# A nanobody against a PqqD family protein

The starting design was a 122-residue nanobody that sat along a strand of its target, a PqqD family protein from Methanosarcina mazei. Structures and effects on binding alike were computed, not measured.

Target sequence: MSSNSEKEKMESYFYKIKSKRPEITALAWMADSHYNNIIIKIEGTGVKIVLDSIESSIWKLIFEGFITAEQLINFADENGFDMEKTVRILYNMEKEKIISLRSNSIWNEEV

Starting nanobody: QVQLQESGGGLVQAGGSLRLSCAASGTTVGIVISGWYRQAPGKERELVASITIDGSTNYADSVKGRFTISRDNAKNTVYLQMNSLKPEDTAVYYCAVGLTKTLSGEIIYDYWGQGTQVTVSS

Predicted structure:
């Protein structure tokens, strides 16, 4: 996939998700306090996903909750994390089904 | 506990073929990601071939078209068929399995065999 095509894919994904709220859907995960890494067990396969330092920081932001994807991405940028990389991390987390992107609260559920 | 036992290595002339076997116990090869790695003296260990749980394969460029990874779930064994062998294929070959990956999909192998020597003479 060319870098222009991949950039367009991530931009399109961002606009799709920006108003949605990321939420952890993995049933089992743990933090390794020595290396600040999150380890996530994928149900049904026994496969584990190891998150790197940046990915683990984003995971912790999602776990703390109550922000939209746009707010999370902007907060990450303000703290020195590359915005395009953050969007790609959210994309991969949704693809692996360890998070979901949910519409805003039941107060705003339409369409 | 997971154990891996390689066999099938040996001395072969260039152009020849060998089939390496990796018999697994303590796990089922159908539910793990499996790979073959090799290490020549004084060189770093390198990926030769891998096979994922869904059966997708990946090969090092230096072996594409010559080597084939496969598995037999009934025998709980992973194979590396090596054809058209070259002297540069000389190395200790290691079987590895893992259940860990990075978010981007890179496989982290948790268990390794003891290795089997493959020597290709000119």
């Amino acid at each position: 996939m060319s870098s222009n095509s991949e950039k367009e894919k991530m931009e399109s994904y961002f606009y799709k998700i920006k108003s949605k709220r990321p939420e952890i859907t993995a049933l089992a995960w743990m933090a390794d306090s020595h290396y600040n890494n999150i380890i996530i067990k994928i149900e049904g396969t026994g496969v584990k996903i190891v998150l790197d330092s940046i990915e683990s920081s984003i995971w912790k932001l999602i776990f703390e909750g109550f922000i939209t994807a746009e707010q999370l991405i902007n907060f990450a940028d303000e703290n020195g994390f590359d915005m395009e990389k953050t969007v790609r991390i959210l994309y991969n987390m949704e693809k692996e089904k360890i998070i979901s992107l949910r519409s805003n609260s039941i107060w705003n559920e339409e369409v | 506990q997971v154990q891996l036992q390689e066999s099938g290595g040996g001395l072969v002339q260039a152009g020849g073929s060998l089939r390496l076997s990796c018999a697994a116990s303590g796990t089922t090869v159908g539910i793990v990601i499996s790979g073959w790695y090799r290490q020549a003296p004084g060189k770093e260990r390198e990926l030769v071939a891998s096979i994922t749980i869904d059966g997708s394969t990946n090969y090092a460029d230096s072996v594409k078209g010559r080597f084939t990874i496969s598995r037999d779930n009934a025998k709980n064994t992973v194979y590396l068929q090596m054809n058209s062998l070259k002297p540069e294929d000389t190395a200790v070959y290691y079987c590895a399995v893992g259940l860990t990956k990075t978010l981007s999909g890179e496989i982290i192998y948790d268990y390794w065999g003891q290795g089997t020597q493959v020597t290709v003479s000119s």

Numbering is sequential along each chain, not by an antibody scheme. In CDR3, Leu99 and Lys101 hydrogen-bonded backbone to backbone with the target's Lys48, and Lys101 also with Val50. Thr100 lay across those same target residues, while Lys101 formed a salt bridge with the target's Glu96. The nanobody's Leu103 nestled among the target's strand residues Ile49 and Leu51 and helical Glu55, Ile89, Asn92 and Met93.

## Ile31 to Tyr and Leu103 to Gln

With Ile31 to Tyr and Leu103 to Gln, predicted binding dropped sharply. Ile31, in CDR1, had only grazed the target's Thr45, whereas Leu103 had occupied a largely hydrophobic pocket. The mutant could not be placed reliably, though a polar amide plausibly suited that pocket poorly.

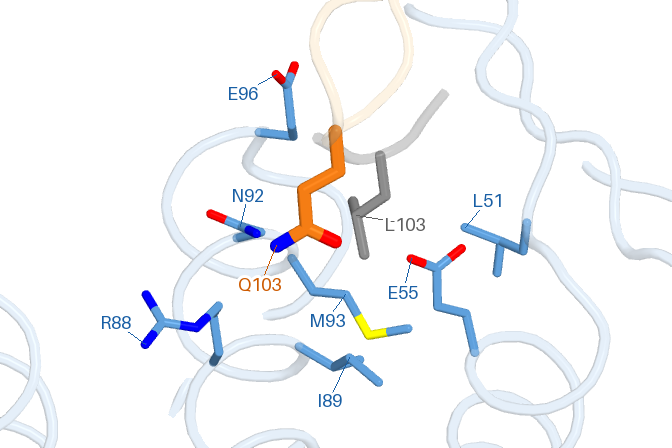
Leu103 to Gln, overlaid on the earlier pose, with the old side chain gray, the new orange, and target residues including Leu51, Ile89 and Met93 blue. Here and below, any dashes link polar atoms that lie close in one sampled model; the discussion ignores those that don't recur across predictions.

## Leu99 to Pro and Thr100 to Asp

Checked in silico, Leu99 to Pro with Thr100 to Asp looked like a downgrade. No dependable pose emerged. Proline lacks the amide hydrogen used in strand pairing, and aspartate would put charge beside the target's Val50, so either could have hurt.

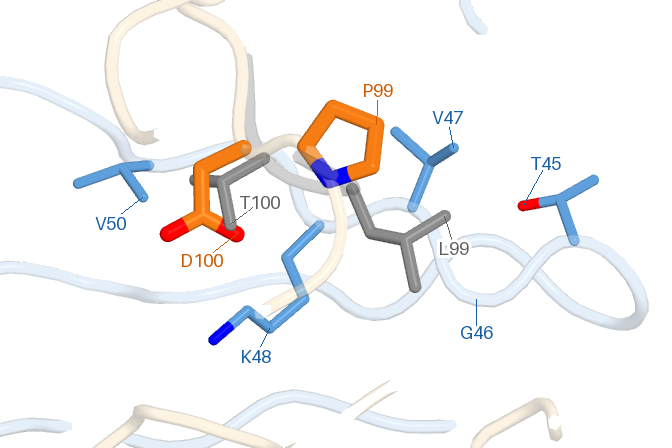
Leu99 to Pro and Thr100 to Asp beside target Val47, Lys48 and Val50.

## Leu103 to Tyr

In the Leu103 to Tyr mutant, the predicted hold was weaker. Its placement was uncertain, but the ring may have been too long for the pocket around the target's Leu51 and Met93.

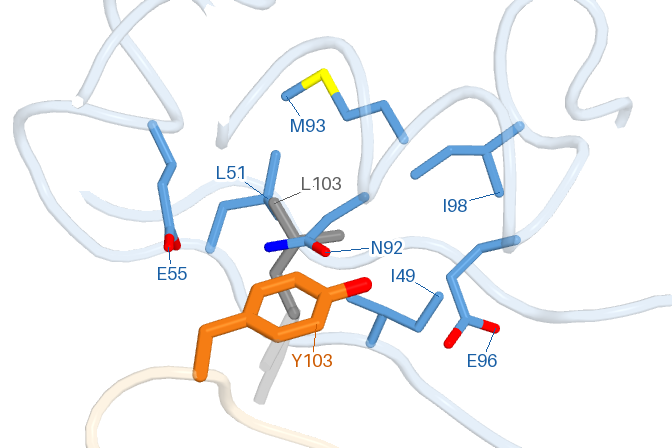
Leu103 to Tyr among target Ile49, Leu51 and Met93.

## Val29 to His and Val32 to Leu

When Val29 to His and Val32 to Leu were introduced, modelled binding improved greatly. Neither CDR1 valine had made steady contact. His29 now hydrogen-bonded to the target's Gly44 backbone and leaned on Thr45, while Leu32 reached the target's Val47. The nanobody's Gly30 gained a backbone hydrogen bond with target Thr45. Engaging CDR1 apparently outweighed Lys101 and Leu103 losing touch with target Val47 and Ile49, respectively. This mutant became the running best.

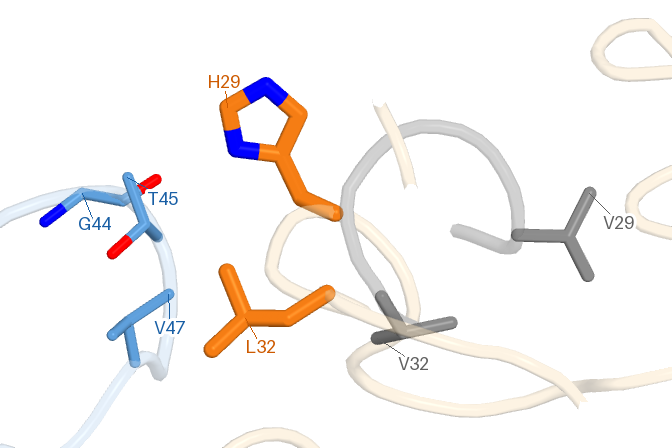
Val29 to His and Val32 to Leu near target Gly44, Thr45 and Val47, with the old binder overlaid on the new pose.

## Leu99 to Gly and Lys101 to Asn

With Leu99 to Gly and Lys101 to Asn, the complex was expected to be much less stable. The pose was unresolved. Glycine could have loosened the paired strand, and asparagine cannot form the salt bridge to the target's Glu96.

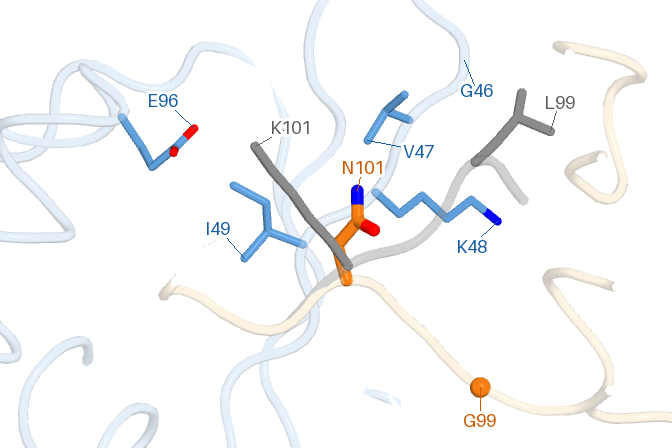
Leu99 to Gly and Lys101 to Asn near target Lys48, Ile49 and Glu96.

## Leu99 to Ile and Asp110 to Val

The computed verdict on Leu99 to Ile with Asp110 to Val was much poorer binding. Ile99 kept the backbone bond to the target's Lys48, while Val110 lost the aspartate's glancing contact with it. Removing a negative charge near that lysine may have mattered, but such small contact changes hardly explained the loss.

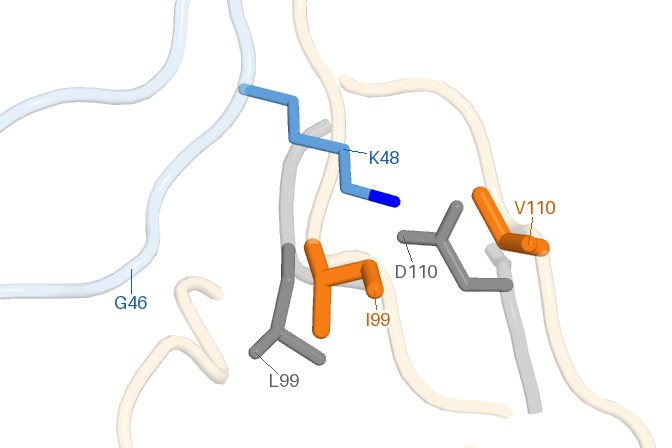
Leu99 to Ile and Asp110 to Val near target Gly46 and Lys48.

## Ile107 to Tyr

With Ile107 to Tyr, predicted binding rose. Neither side chain at this CDR3 position touched the target steadily, so the contacts offered no explanation, though an effect on loop shape was possible. Tyr107 joined the running best.

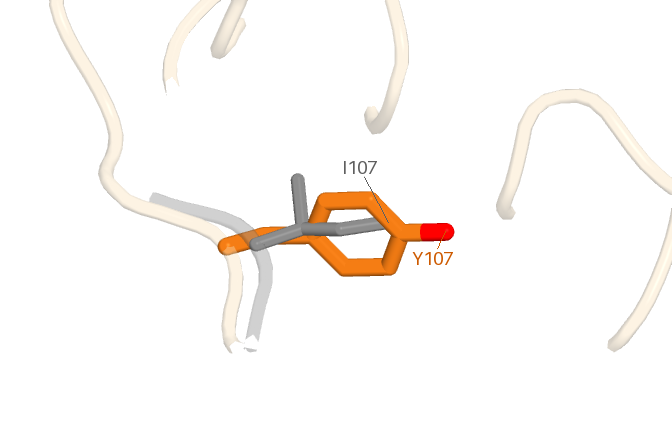
Ile107 to Tyr, with no target residue close enough to draw.

## Ser104 to Val

In silico, Ser104 to Val looked like a wash. Serine had made no steady contact and valine only brushed the target's Asn92, presumably burying too little surface to matter. Ser104 stayed.

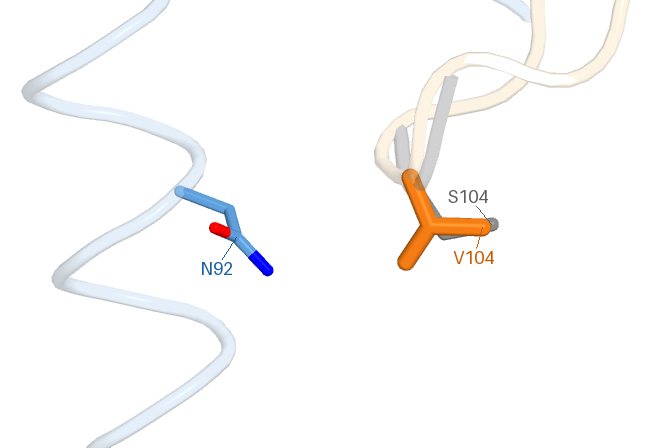
Ser104 to Val beside target Asn92.

## Leu32 to Tyr and Thr100 to Glu

With Leu32 to Tyr and Thr100 to Glu, the modelled grip was far weaker. Tyr32 still met the target's Val47, and Glu100 still lay over Lys48 and Val50, without forming a salt bridge. Bulk or misplaced charge may have been responsible, but the contacts did not say.

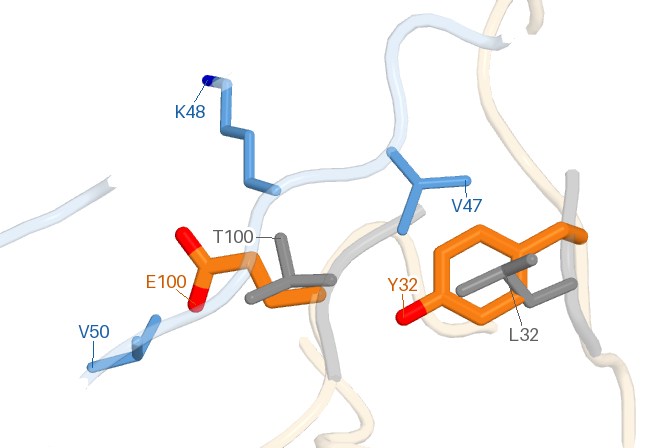
Leu32 to Tyr and Thr100 to Glu against target Val47, Lys48 and Val50.

## Gly30 to Asp and Leu103 to Pro

When Gly30 to Asp and Leu103 to Pro entered the running best, predicted binding declined. Asp30 made a backbone bond to the target's Thr45, which glycine had only skimmed in this comparison. Pro103 stayed in the pocket but no longer reached the target's Ile89 and Met93, suggesting that it underfilled the space.

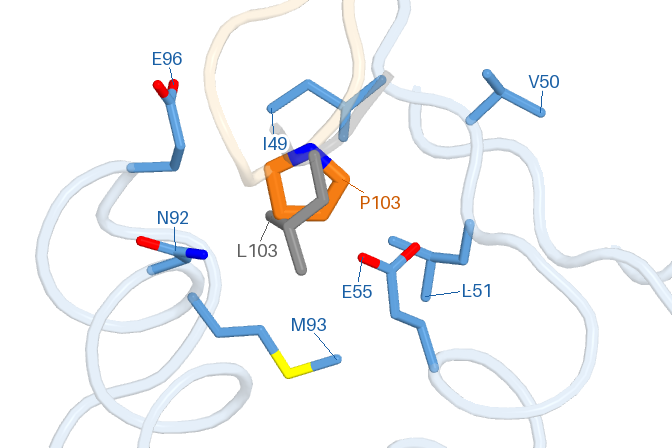
Leu103 to Pro among target Leu51, Asn92 and Met93.

## His29 to Val and Gly30 to Ser

His29 to Val with Gly30 to Ser was expected to leave the complex far less stable. His29 had rested on the target's Thr45, and Gly30 had lightly touched Thr45 and Val47. Neither replacement kept steady contact, so this part of CDR1 seemed to have let go.

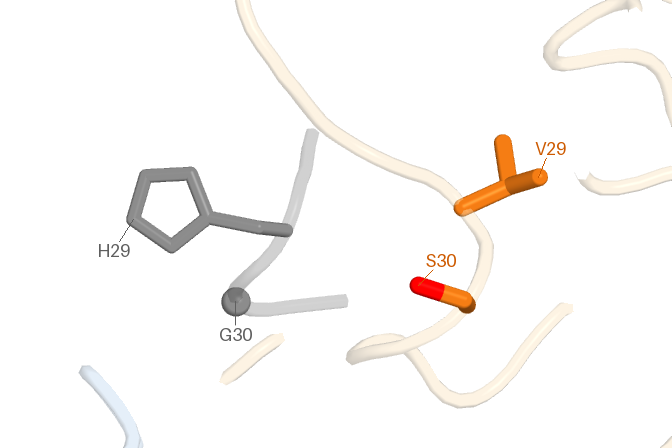
His29 to Val and Gly30 to Ser, with the old binder overlaid on the new pose and no target residue close enough to draw.

## Lys101 to Asp and Leu103 to Met

For Lys101 to Asp with Leu103 to Met, the prediction was much poorer binding. The mutant found no trustworthy pose. Aspartate would face the target's Glu96 with a like charge, a likelier problem than hydrophobic methionine in the pocket, though the two were not separated.

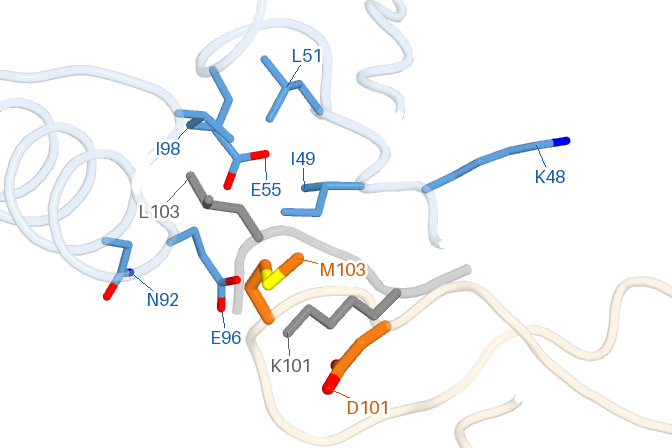
Lys101 to Asp and Leu103 to Met, overlaid on the earlier pose, near target Ile49, Leu51 and Glu96.

## Thr28 to Ile and Leu99 to His

With Thr28 to Ile and Leu99 to His, computed binding rose. Position 28 made no steady contact before or after. His99 kept the backbone pairing with the target's Lys48 and added a hydrogen bond to the Gly46 backbone, which leucine's side chain could not offer. That bond may explain the gain, although the nanobody's His29 slipped off target Thr45. Both mutations were carried forward.

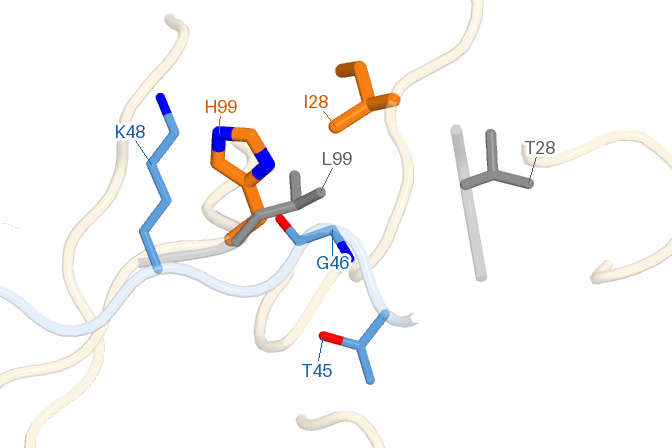
Thr28 to Ile and Leu99 to His, with target Thr45, Gly46 and Lys48.

## Gly30 to Ile and Leu32 to Phe

Gly30 to Ile with Leu32 to Phe looked like a downgrade in silico. Ile30 traded glycine's backbone bond with the target's Thr45 for a packing contact, while Phe32 stayed on Val47. New contacts elsewhere, including a backbone bond from Leu103 to target Val50, evidently did not compensate.

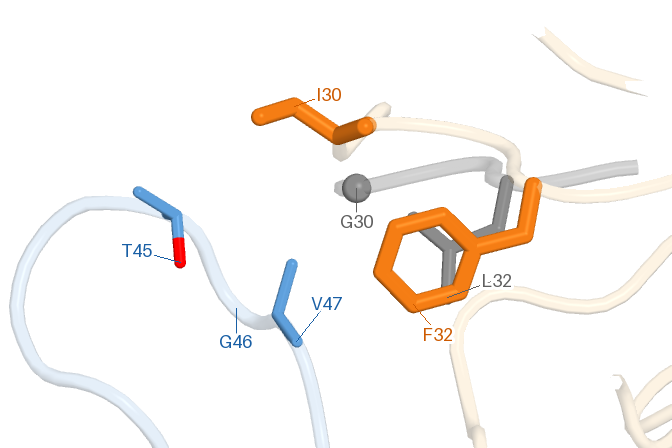
Gly30 to Ile and Leu32 to Phe near target Thr45, Gly46 and Val47.

## Leu32 to Arg and Thr100 to Arg

In the mutant carrying Leu32 to Arg and Thr100 to Arg, the predicted hold was far weaker. Arg32 touched the target's Gly46 and Val47 and bonded to the Thr45 backbone, but Arg100 lost contact with the target's Lys48, perhaps through repulsion. The nanobody's Ile53 and Asp54 reached target Thr45, yet the Gly30 bond there and the His99 bond to target Gly46 both disappeared.

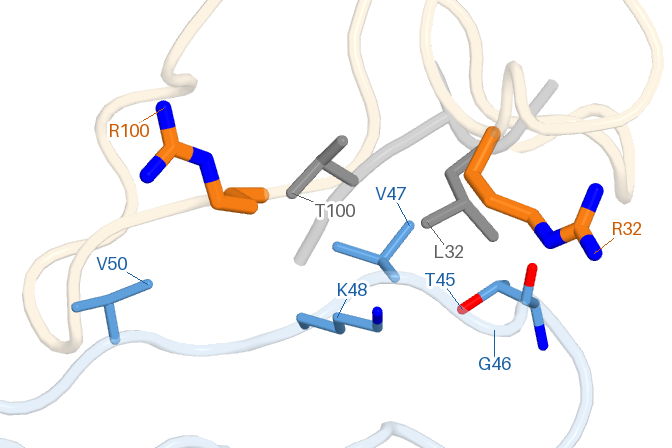
Leu32 to Arg and Thr100 to Arg along target Thr45 to Lys48 and Val50, with the old binder overlaid on the new pose.

## Leu32 to Phe

When Leu32 to Phe was introduced alone, modelled binding declined steeply. The ring still contacted the target's Val47, but His99 lost its bond to the target's Gly46. The extra bulk probably disturbed the fit nearby.

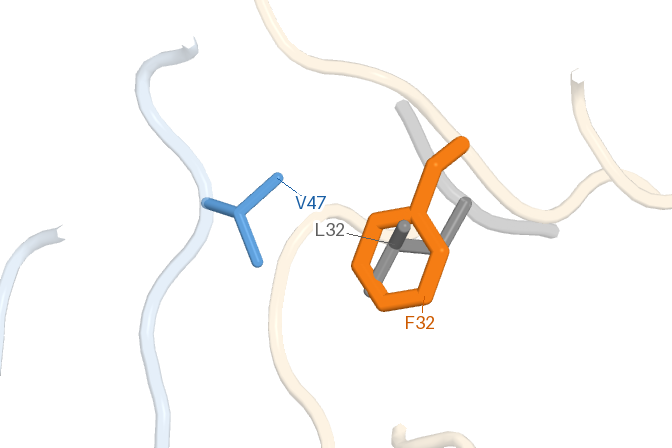
Leu32 to Phe against target Val47.

## Gly30 to His and Thr100 to Trp

With Gly30 to His and Thr100 to Trp, the complex was expected to be much less stable. His30 gave up the backbone bond to the target's Thr45 and merely grazed Gly46. Trp100 kept the target's Val50 but exchanged Lys48 for Ile39, and His99 lost its bond to target Gly46. Either large ring could have upset the pairing.

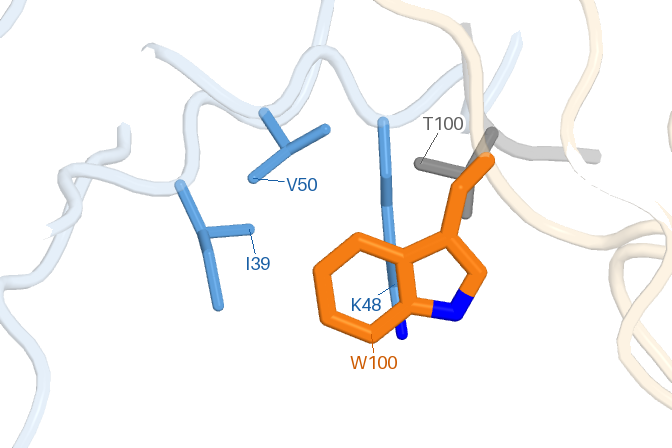
Thr100 to Trp near target Ile39, Lys48 and Val50.

## His99 to Asp and Thr100 to Val

The computed result for His99 to Asp with Thr100 to Val was far poorer binding. Val100 preserved threonine's contacts, and Asp99 added a salt bridge to its backbone pairing with the target's Lys48. However, the bonds from positions 99 and 30 to target Gly46 and Thr45 vanished, and were apparently worth more than the new charge pair.

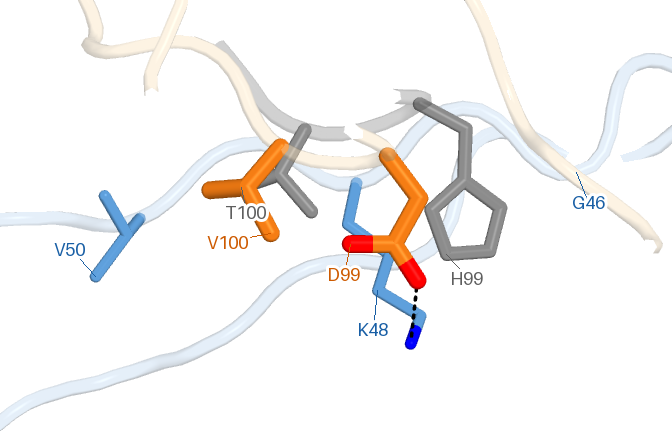
His99 to Asp and Thr100 to Val beside target Gly46, Lys48 and Val50.

## The final design

The best design carried Thr28 to Ile, Val29 to His, Val32 to Leu, Leu99 to His and Ile107 to Tyr. It had a confidently modelled interface and was predicted to bind far better than the start.

Final nanobody: QVQLQESGGGLVQAGGSLRLSCAASGTIHGILISGWYRQAPGKERELVASITIDGSTNYADSVKGRFTISRDNAKNTVYLQMNSLKPEDTAVYYCAVGHTKTLSGEYIYDYWGQGTQVTVSS

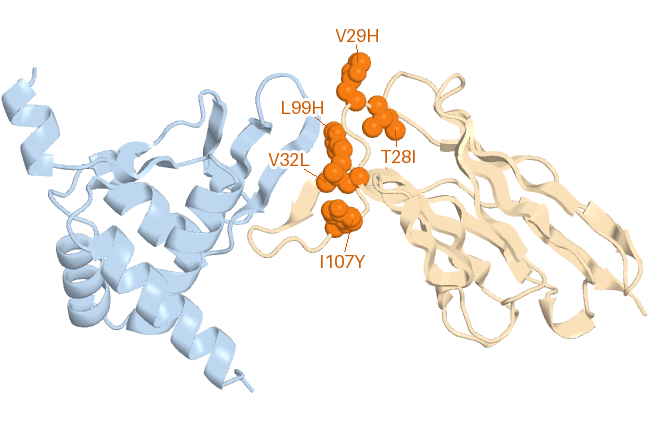
The whole final complex, target pale blue and binder pale orange, with side chains that differ from the start as orange spheres.

## What the target wants

The predictions favored a binder that follows the target's backbone from Thr45 to Val50. Nanobody Gly30 bonded to target Thr45, His99 to target Gly46 and Lys48, and Lys101 to target Lys48 and Val50, with its positive charge meeting Glu96. Medium aliphatic side chains suited the hydrophobic sites, with Leu32 on target Val47 and Leu103 in the pocket lined by target Leu51, Ile89 and Met93. Compact Thr100 fitted across the strand. His29, Ile28 and Tyr107 came with predicted gains, though none made steady contact in the final complex.

The predictions argued most directly against phenylalanine at nanobody position 32 and tyrosine at 103. Side chains at 30, charge or bulk at 100, and loss of the lysine at 101 also fared badly, but only in paired mutants. Extra contacts tended not to pay when they came at the expense of hydrogen bonds to the target's backbone.